Target, a GlcG/HbpS family heme-binding protein from Neisseria: MEKIKHSAHINLTTAHKLIQFGMEYAGHKHLHLAIAIVDAGGHLLAFARMDEAALIAIDTAINKAKTAVYLKAPSAQLANFSSQTALSVSATNKFTALQGGVPLLHQGRMVGAVGVSGADGESDNRTAEMIAAAFAG

Starting minibinder, 80 residues: SPPKPKIVRLSDGYKAGVFAEADGKKTIAYIYAIATLDLLLSVAYDNATGEVTYRRIGEDPVPEDIRREAVDAIRAWRAQ

Modelled complex:
Amino acid sequence: MEKIKHSAHINLTTAHKLIQFGMEYAGHKHLHLAIAIVDAGGHLLAFARMDEAALIAIDTAINKAKTAVYLKAPSAQLANFSSQTALSVSATNKFTALQGGVPLLHQGRMVGAVGVSGADGESDNRTAEMIAAAFAG
Amino acid sequence: SPPKPKIVRLSDGYKAGVFAEADGKKTIAYIYAIATLDLLLSVAYDNATGEVTYRRIGEDPVPEDIRREAVDAIRAWRAQ
């Protein structure tokens, strides 16, 4: 019986390429975004904020990515709890029920997550989904 | 309204991300190498005229047949 758990994590080089992909997409959509990549433990690995993105997008993008790792699912799924429970968890643990956090899967296994913020929720989420889809190959 | 953005598999280890520009005037395919995730070429399809233009992003060239596949993917995506 093995006593340890093995895990794999997205590396920095790949995270930078995913951010580049996201920023190119955002440019064509006229979006001004912050994009965060966290590893499979939910720790920030890479981050970029486009020059015109609002400062509130910084922590929001990071929290969306962390939430996706913690849930092993899109950050929007946190809303499956009651709204009061979701607000309480968000306030104390820096989680969020907002759209825009998506797991990064390699061969079906979560190796990190991306979080996107700076526009409307649907645009944030679609950008995150495109990044995750590009990664999943 | 346009179809949702998607990733399309191309031949020879390439993929493309296909989506509409914000103003709806062009459809974009970003061609990248699967193995490295290097973003190589942007393909822009003018929705009114069908004219295609290219913008080099990465250093490695994208073969003409792969570029043609990306244009075909744009056309298929637009027809949904």
């Amino acid at each position: 019986m093995e006593k340890i758990k093995h895990s794999a994590h997205i590396n920095l080089t790949t995270a930078h390429k995913l951010i580049q992909f996201g920023m190119e997409y955002a440019g064509h959509k006229h979006l001004h975004l912050a994009i965060a990549i966290v590893d499979a433990g939910g720790h920030l690995l890479a981050f970029a904020r486009m020059d015109e993105a609002a400062l509130i997008a910084i922590d929001t993008a990071i929290n969306k990515a962390k939430t996706a790792v913690y849930l092993k699912a899109p950050s929007a799924q946190l809303a499956n709890f009651s709204s009061q429970t979701a607000l309480s968890v968000s306030a104390t643990n820096k989680f969020t029920a907002l759209q825009g956090g998506v797991p990064l899967l390699h061969q079906g296994r979560m190796v990190g997550a991306v979080g996107v913020s700076g526009a409307d929720g649907e645009s944030d989420n679609r950008t995150a989904e495109m990044i995750a889809a590009a990664f999943a190959g | 309204s346009p179809p949702k953005p998607k990733i399309v598999r191309l031949s020879d280890g390439y993929k493309a991300g296909v989506f509409a520009e914000a103003d709806g005037k062009k459809t974009i395919a970003y061609i990248y190498a699967i193995a490295t995730l290097d973003l190589l070429l942007s393909v822009a399809y003018d929705n009114a005229t069908g004219e295609v233009t290219y913008r080099r992003i990465g250093e490695d060239p994208v073969p003409e047949d792969i570029r043609r596949e990306a244009v075909d993917a744009i056309r298929a995506w637009r027809a949904q």

The site on the target is largely helical, taking in K17, F21, E24, Y25, H28 and K29 on one stretch and R126, M130, A134 and F135 on another, with H30, A136 and G137 in adjoining loops. The binder faces it with strands and loops. Nothing here has been made or tested; all structures and binding effects are computed. Each round makes substitutions in the parent sequence, the best binder so far, and is judged against it.

Are K4R and S42E, taken together, favourable or unfavourable for binding?

Prediction: Favourable. On the binder's fourth strand, S42 only grazes target H28, whereas E42 hydrogen-bonds to it. That bond may help, though the pair is not tested separately. Both new residues also sit near like charges, E42 by target E24 and loop residue R4 by target R126, so the contacts explain the gain only partly. Both substitutions enter the parent sequence.

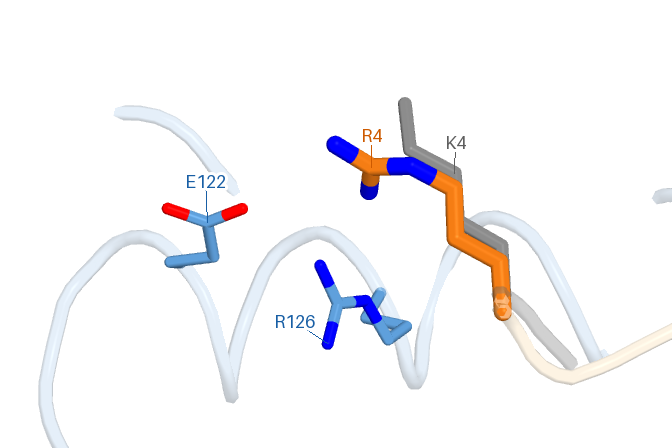
K4R near target E122 and R126, with the old side chain gray, the new one orange and the target's residues blue. Each close-up shows one of several predicted models, with close polar atoms joined by dashes; only those that persist from model to model count as bonds in the text.

What's the likely effect of P5R with I7V?

Prediction: Likely a large loss in binding. Binder loop residue P5 rests against target Y25, R126 and M130, while R5 instead forms a salt bridge with target E129. On the first strand, the shorter V7 keeps target A133 but loses M130 and A134. The binder shifts, and its F19 leaves target Y25 and H28. One new salt bridge seems a poor trade for so much packing. The parent sequence stays.

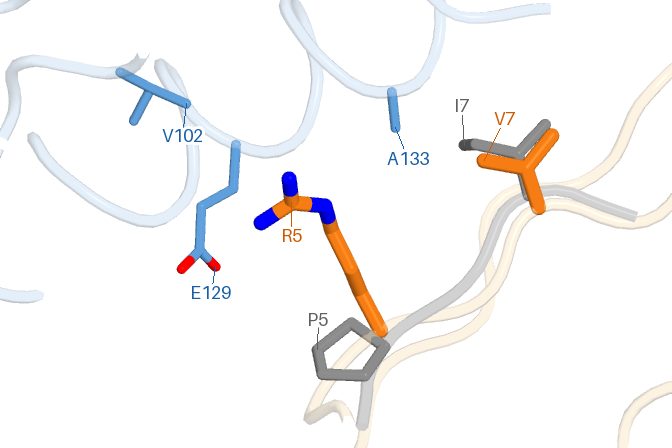
P5R and I7V with target V102, E129 and A133, the old binder laid onto the new pose.

Could you say whether A22V, T36Q, L37I and D38S make a favourable change?

Prediction: No, strongly unfavourable. Binder loop residue A22 makes a backbone hydrogen bond with target H28 and nestles against K29 and H30; V22 does neither. Q36 and S38 give up a backbone hydrogen bond and a salt bridge to target K17, and I37 moves from target F135 to K17, L18 and F21. The binder shifts, plausibly because it loses anchors at both ends of the site. None is kept.

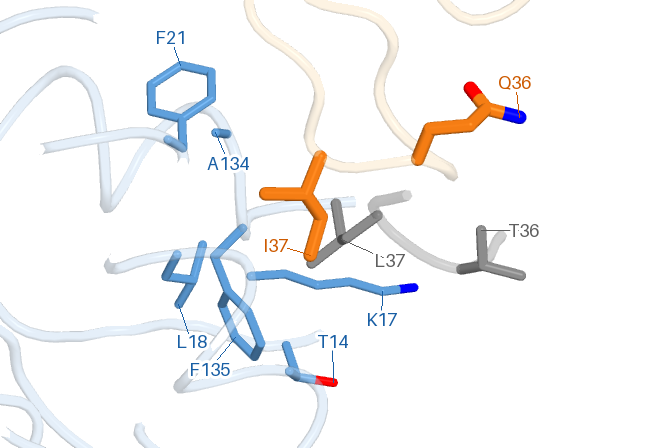
L37I and T36Q with target T14, K17, L18, F21, A134 and F135.

Should I expect P5D with I34V to boost binding?

Prediction: Yes, a boost is likely. Binder D5 keeps proline's packing on target Y25, R126 and M130, and adds a hydrogen bond to Y25 and a salt bridge with K29. A short acid seems well suited to this positively charged surrounding. Loop residue V34 also reaches target G137, where I34 has no lasting contact, so the credit may be shared. Both join the parent sequence.

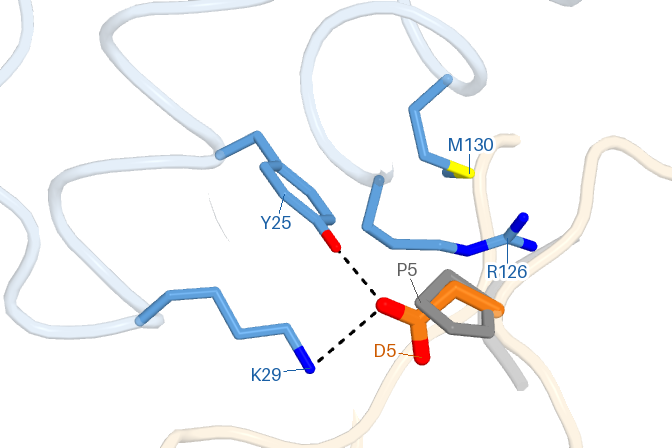
P5D with target Y25, K29, R126 and M130.

I only have budget for variants that improve binding. Does F19L with R55V qualify?

Prediction: It doesn't; binding is about flat. On the binder's second strand, L19 covers target Y25, H28 and K29 just as F19 does, suggesting that a ring is not essential. V55 loses the fifth strand's salt bridge with target E24, and binder Y30 trades its hydrogen bonds for packing on target F21 and Y25. The parent sequence stands.

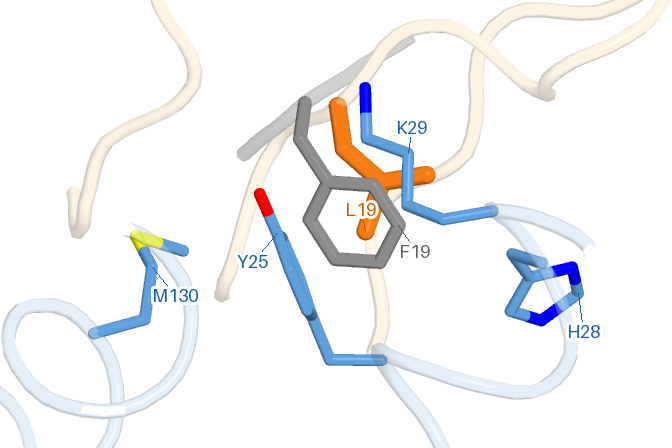
F19L with target Y25, H28, K29 and M130.

Do R4Y, Y32N, L39W and R55K make this binder stickier to the target?

Prediction: No, about equally sticky. Binder Y32, on the third strand, lies against target F21 and A134, and N32 loses both. The bulky W39 on the next strand covers those same residues and hydrogen-bonds to the backbone of target K17, which may compensate. K55 drops the salt bridge with target E24, and Y4 only brushes target R126. None is carried forward.

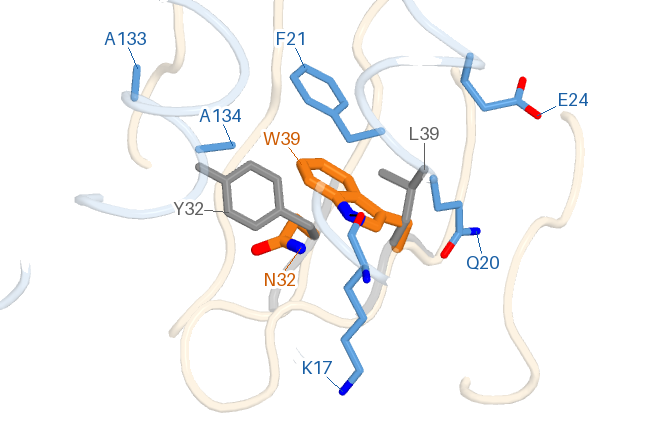
L39W and Y32N with target K17, Q20, F21, E24, A133 and A134.

Is V34P with I57R favourable or unfavourable for binding?

Prediction: Neither; it looks neutral. Binder P34 loses valine's contact with target G137. In another loop, I57 hardly reaches target Q20, while R57 forms a salt bridge with target E24. Binder R55 loses its own bridge to that glutamate, so one arginine appears simply to replace the other. The parent sequence is unchanged.

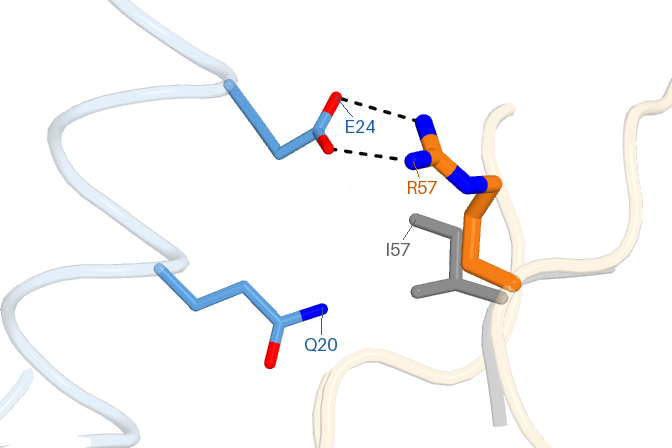
I57R with target Q20 and E24.

What's the likely effect of E42N with I57H?

Prediction: Likely no real change. Binder N42 keeps the hydrogen bond to target H28 without putting a negative charge beside target E24, and H57 leans on E24. Binder Y30, however, loses its hydrogen bonds to both. Position 42 seems able to do its job without a charge. Neither substitution is kept.

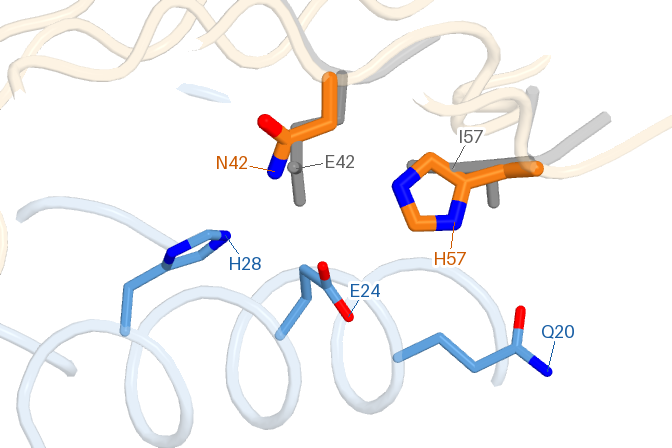
E42N and I57H with target Q20, E24 and H28.

Could you say whether A20V, A22N, Y32K and L39V are favourable as a set?

Prediction: No, unfavourable. Binder V20 keeps the backbone hydrogen bond to target K29, and N22 retains alanine's contacts while adding a hydrogen bond to target H30. K32 still lies on target F21 and A134 but loses tyrosine's bond to the A134 backbone. The smaller V39 holds target F21 and lets go of Q20 and E24. Thinner coverage around F21 may be the cost, though no substitution is isolated. The parent sequence stays.

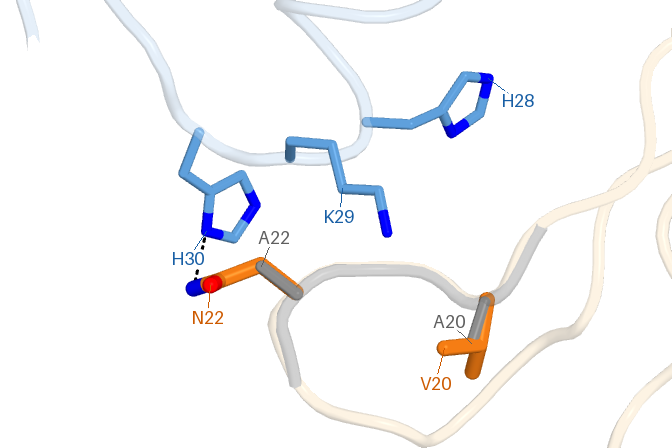
A22N and A20V with target H28, K29 and H30.

Should I expect D12G, A22D, L37G and E42T to boost binding?

Prediction: No, expect a steep decline. Binder L37 sits against target K17 and F135, and glycine has no side chain to fill that space. T42 loses the hydrogen bond to target H28. These are plausible causes, since D22 preserves alanine's contacts and position 12 has no stable contact either way, although effects on the binder's own fold remain possible. All four are dropped.

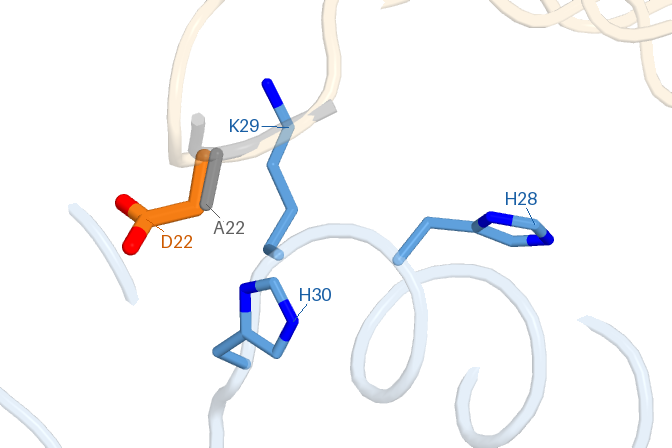
A22D with target H28, K29 and H30.

If I can only afford improved binders, does R4H, F19K, A22S and E42D make the cut?

Prediction: It doesn't; binding falls sharply. The variant has no reliably modelled placement, so its contacts cannot explain the result. In the parent sequence, binder F19, A22 and E42 all touch target H28, and R4 lies near target R126. Disturbing three partners of H28 at once, including putting lysine beside target K29, may be too much. None is kept.

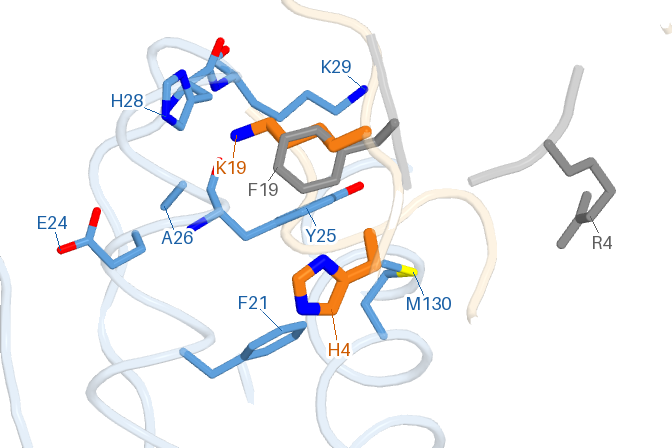
F19K and R4H with target F21, E24, Y25, A26, H28, K29 and M130, the variant laid onto the parent's pose.

Do Y32F and L37Y make this binder stickier?

Prediction: No, about equally sticky. Binder F32 keeps the packing on target F21 and A134 but has no hydroxyl to bond with the A134 backbone, which hints that the ring matters more. Y37 exchanges target K17 for T14, stays on F135 and hydrogen-bonds to its backbone. A small loss and a small gain may cancel. The parent sequence stands.

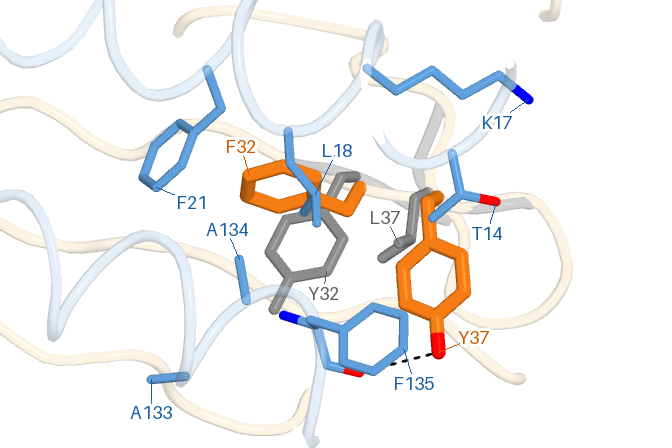
L37Y and Y32F with target T14, K17, L18, F21, A133, A134 and F135.

Is A20D with E21R favourable or unfavourable for binding?

Prediction: Neither; it looks neutral. Binder D20, on the second strand, keeps the backbone hydrogen bond to target K29 and adds a salt bridge to it. In the following loop, R21 still touches target H28 but loses glutamate's hydrogen bond, perhaps offsetting that addition. The pair is not carried forward.

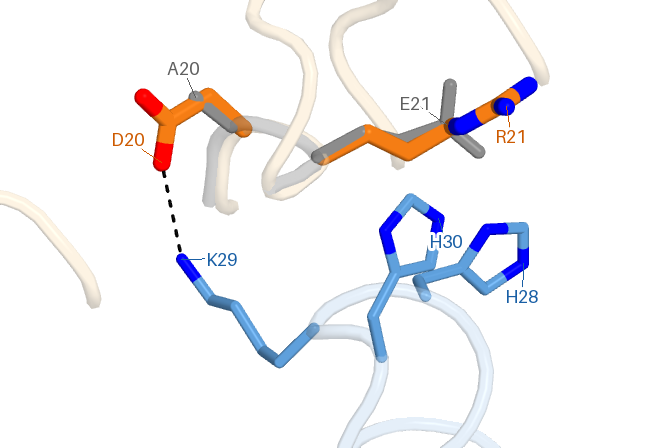
E21R and A20D with target H28, K29 and H30.

What's the likely effect of K15R with A48D?

Prediction: Likely no real change. Binder K15, on the second strand, rests on target G137, while R15 only skims A136 and G137. Loop position 48 makes no lasting target contact as either residue. Both seem too peripheral here to matter much, and the parent sequence stays.

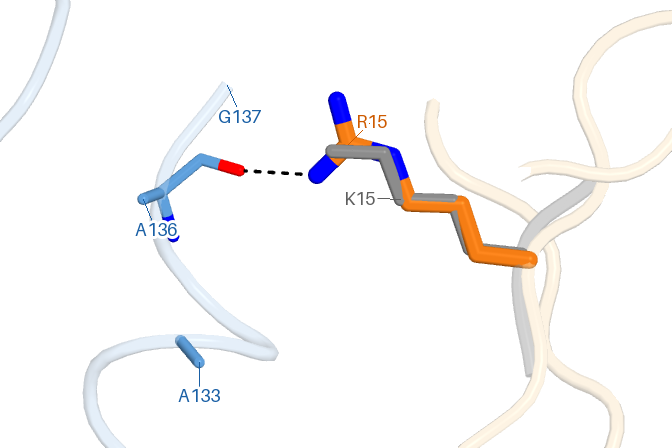
K15R with target A133, A136 and G137.

Could you say whether D5L with L37M is a favourable change?

Prediction: No, unfavourable. Binder L5 still lies on target Y25 and M130 but loses the hydrogen bond to Y25, the salt bridge with K29 and the contact with R126. M37 adds target T14 and A134 to leucine's K17 and F135. As its contacts broaden, the lost aspartate is the likelier cause. Neither is kept.

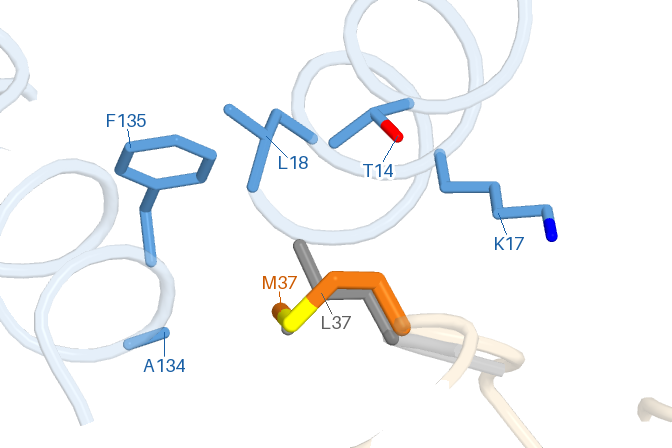
L37M with target T14, K17, L18, A134 and F135.

Should I expect K15R, A20D, Y30L and L37I to boost binding?

Prediction: Yes, a boost is likely. Binder R15 hydrogen-bonds to the backbone of target A136, and D20 again forms a salt bridge with target K29. On the third strand, L30 gives up tyrosine's hydrogen bonds to target E24 and H28 and settles on F21 and E24. I37 keeps target K17 and trades F135 for L18. Closer nonpolar contact along this helix may help, but none can take sole credit. K15R and A20D appear earlier in neutral rounds and L37I in a large loss, so context seems to matter. All four are kept.

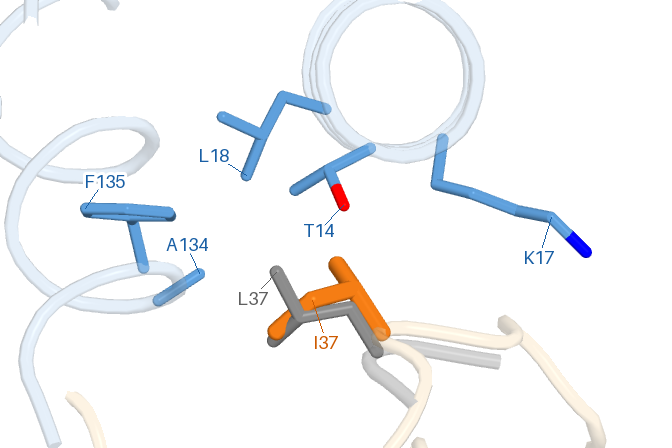
L37I with target T14, K17, L18, A134 and F135.

This last parent sequence is the best overall, with a confidently modelled interface and predicted binding far better than the start. It carries K4R, P5D, K15R, A20D, Y30L, I34V, L37I and S42E.

Final binder: SPPRDKIVRLSDGYRAGVFDEADGKKTIALIYAVATIDLLLEVAYDNATGEVTYRRIGEDPVPEDIRREAVDAIRAWRAQ

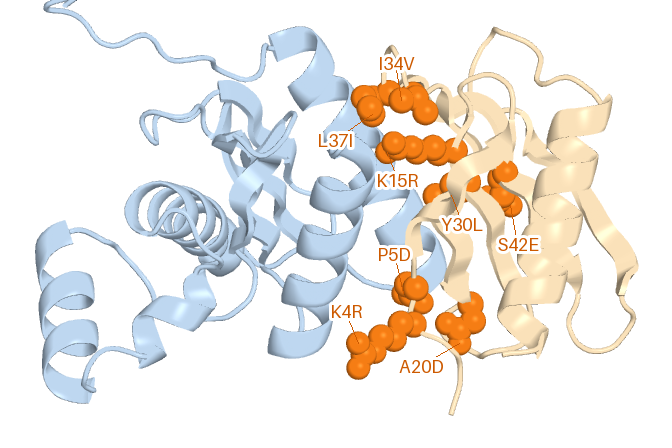
The whole final complex, with the target pale blue, the binder pale orange and side chains that differ from the start as orange spheres.

What does this target want from a binder?

The predictions favor acidic side chains around target K29, most clearly aspartate at binder position 5 and more tentatively at 20. Around target Y25 and H28, they favor phenylalanine or leucine at binder 19, alanine at 22 and a hydrogen-bonding glutamate or asparagine at 42. The nonpolar surface of target L18, F21, A133 and A134 is best covered by binder I7, L30, I37, L39 and an aromatic residue at 32, with D38 pairing with target K17. The salt bridge from binder R55 to target E24 and the hydrogen bonds of binder Y30 appear dispensable.

The predictions argue against arginine or leucine at binder 5, lysine at 19, glycine at 37, and shorter side chains at 7, 39 or 42. Every variant that replaces binder A22 also fares worse. Each of these changes comes with other substitutions, so these are cautions rather than individually established effects.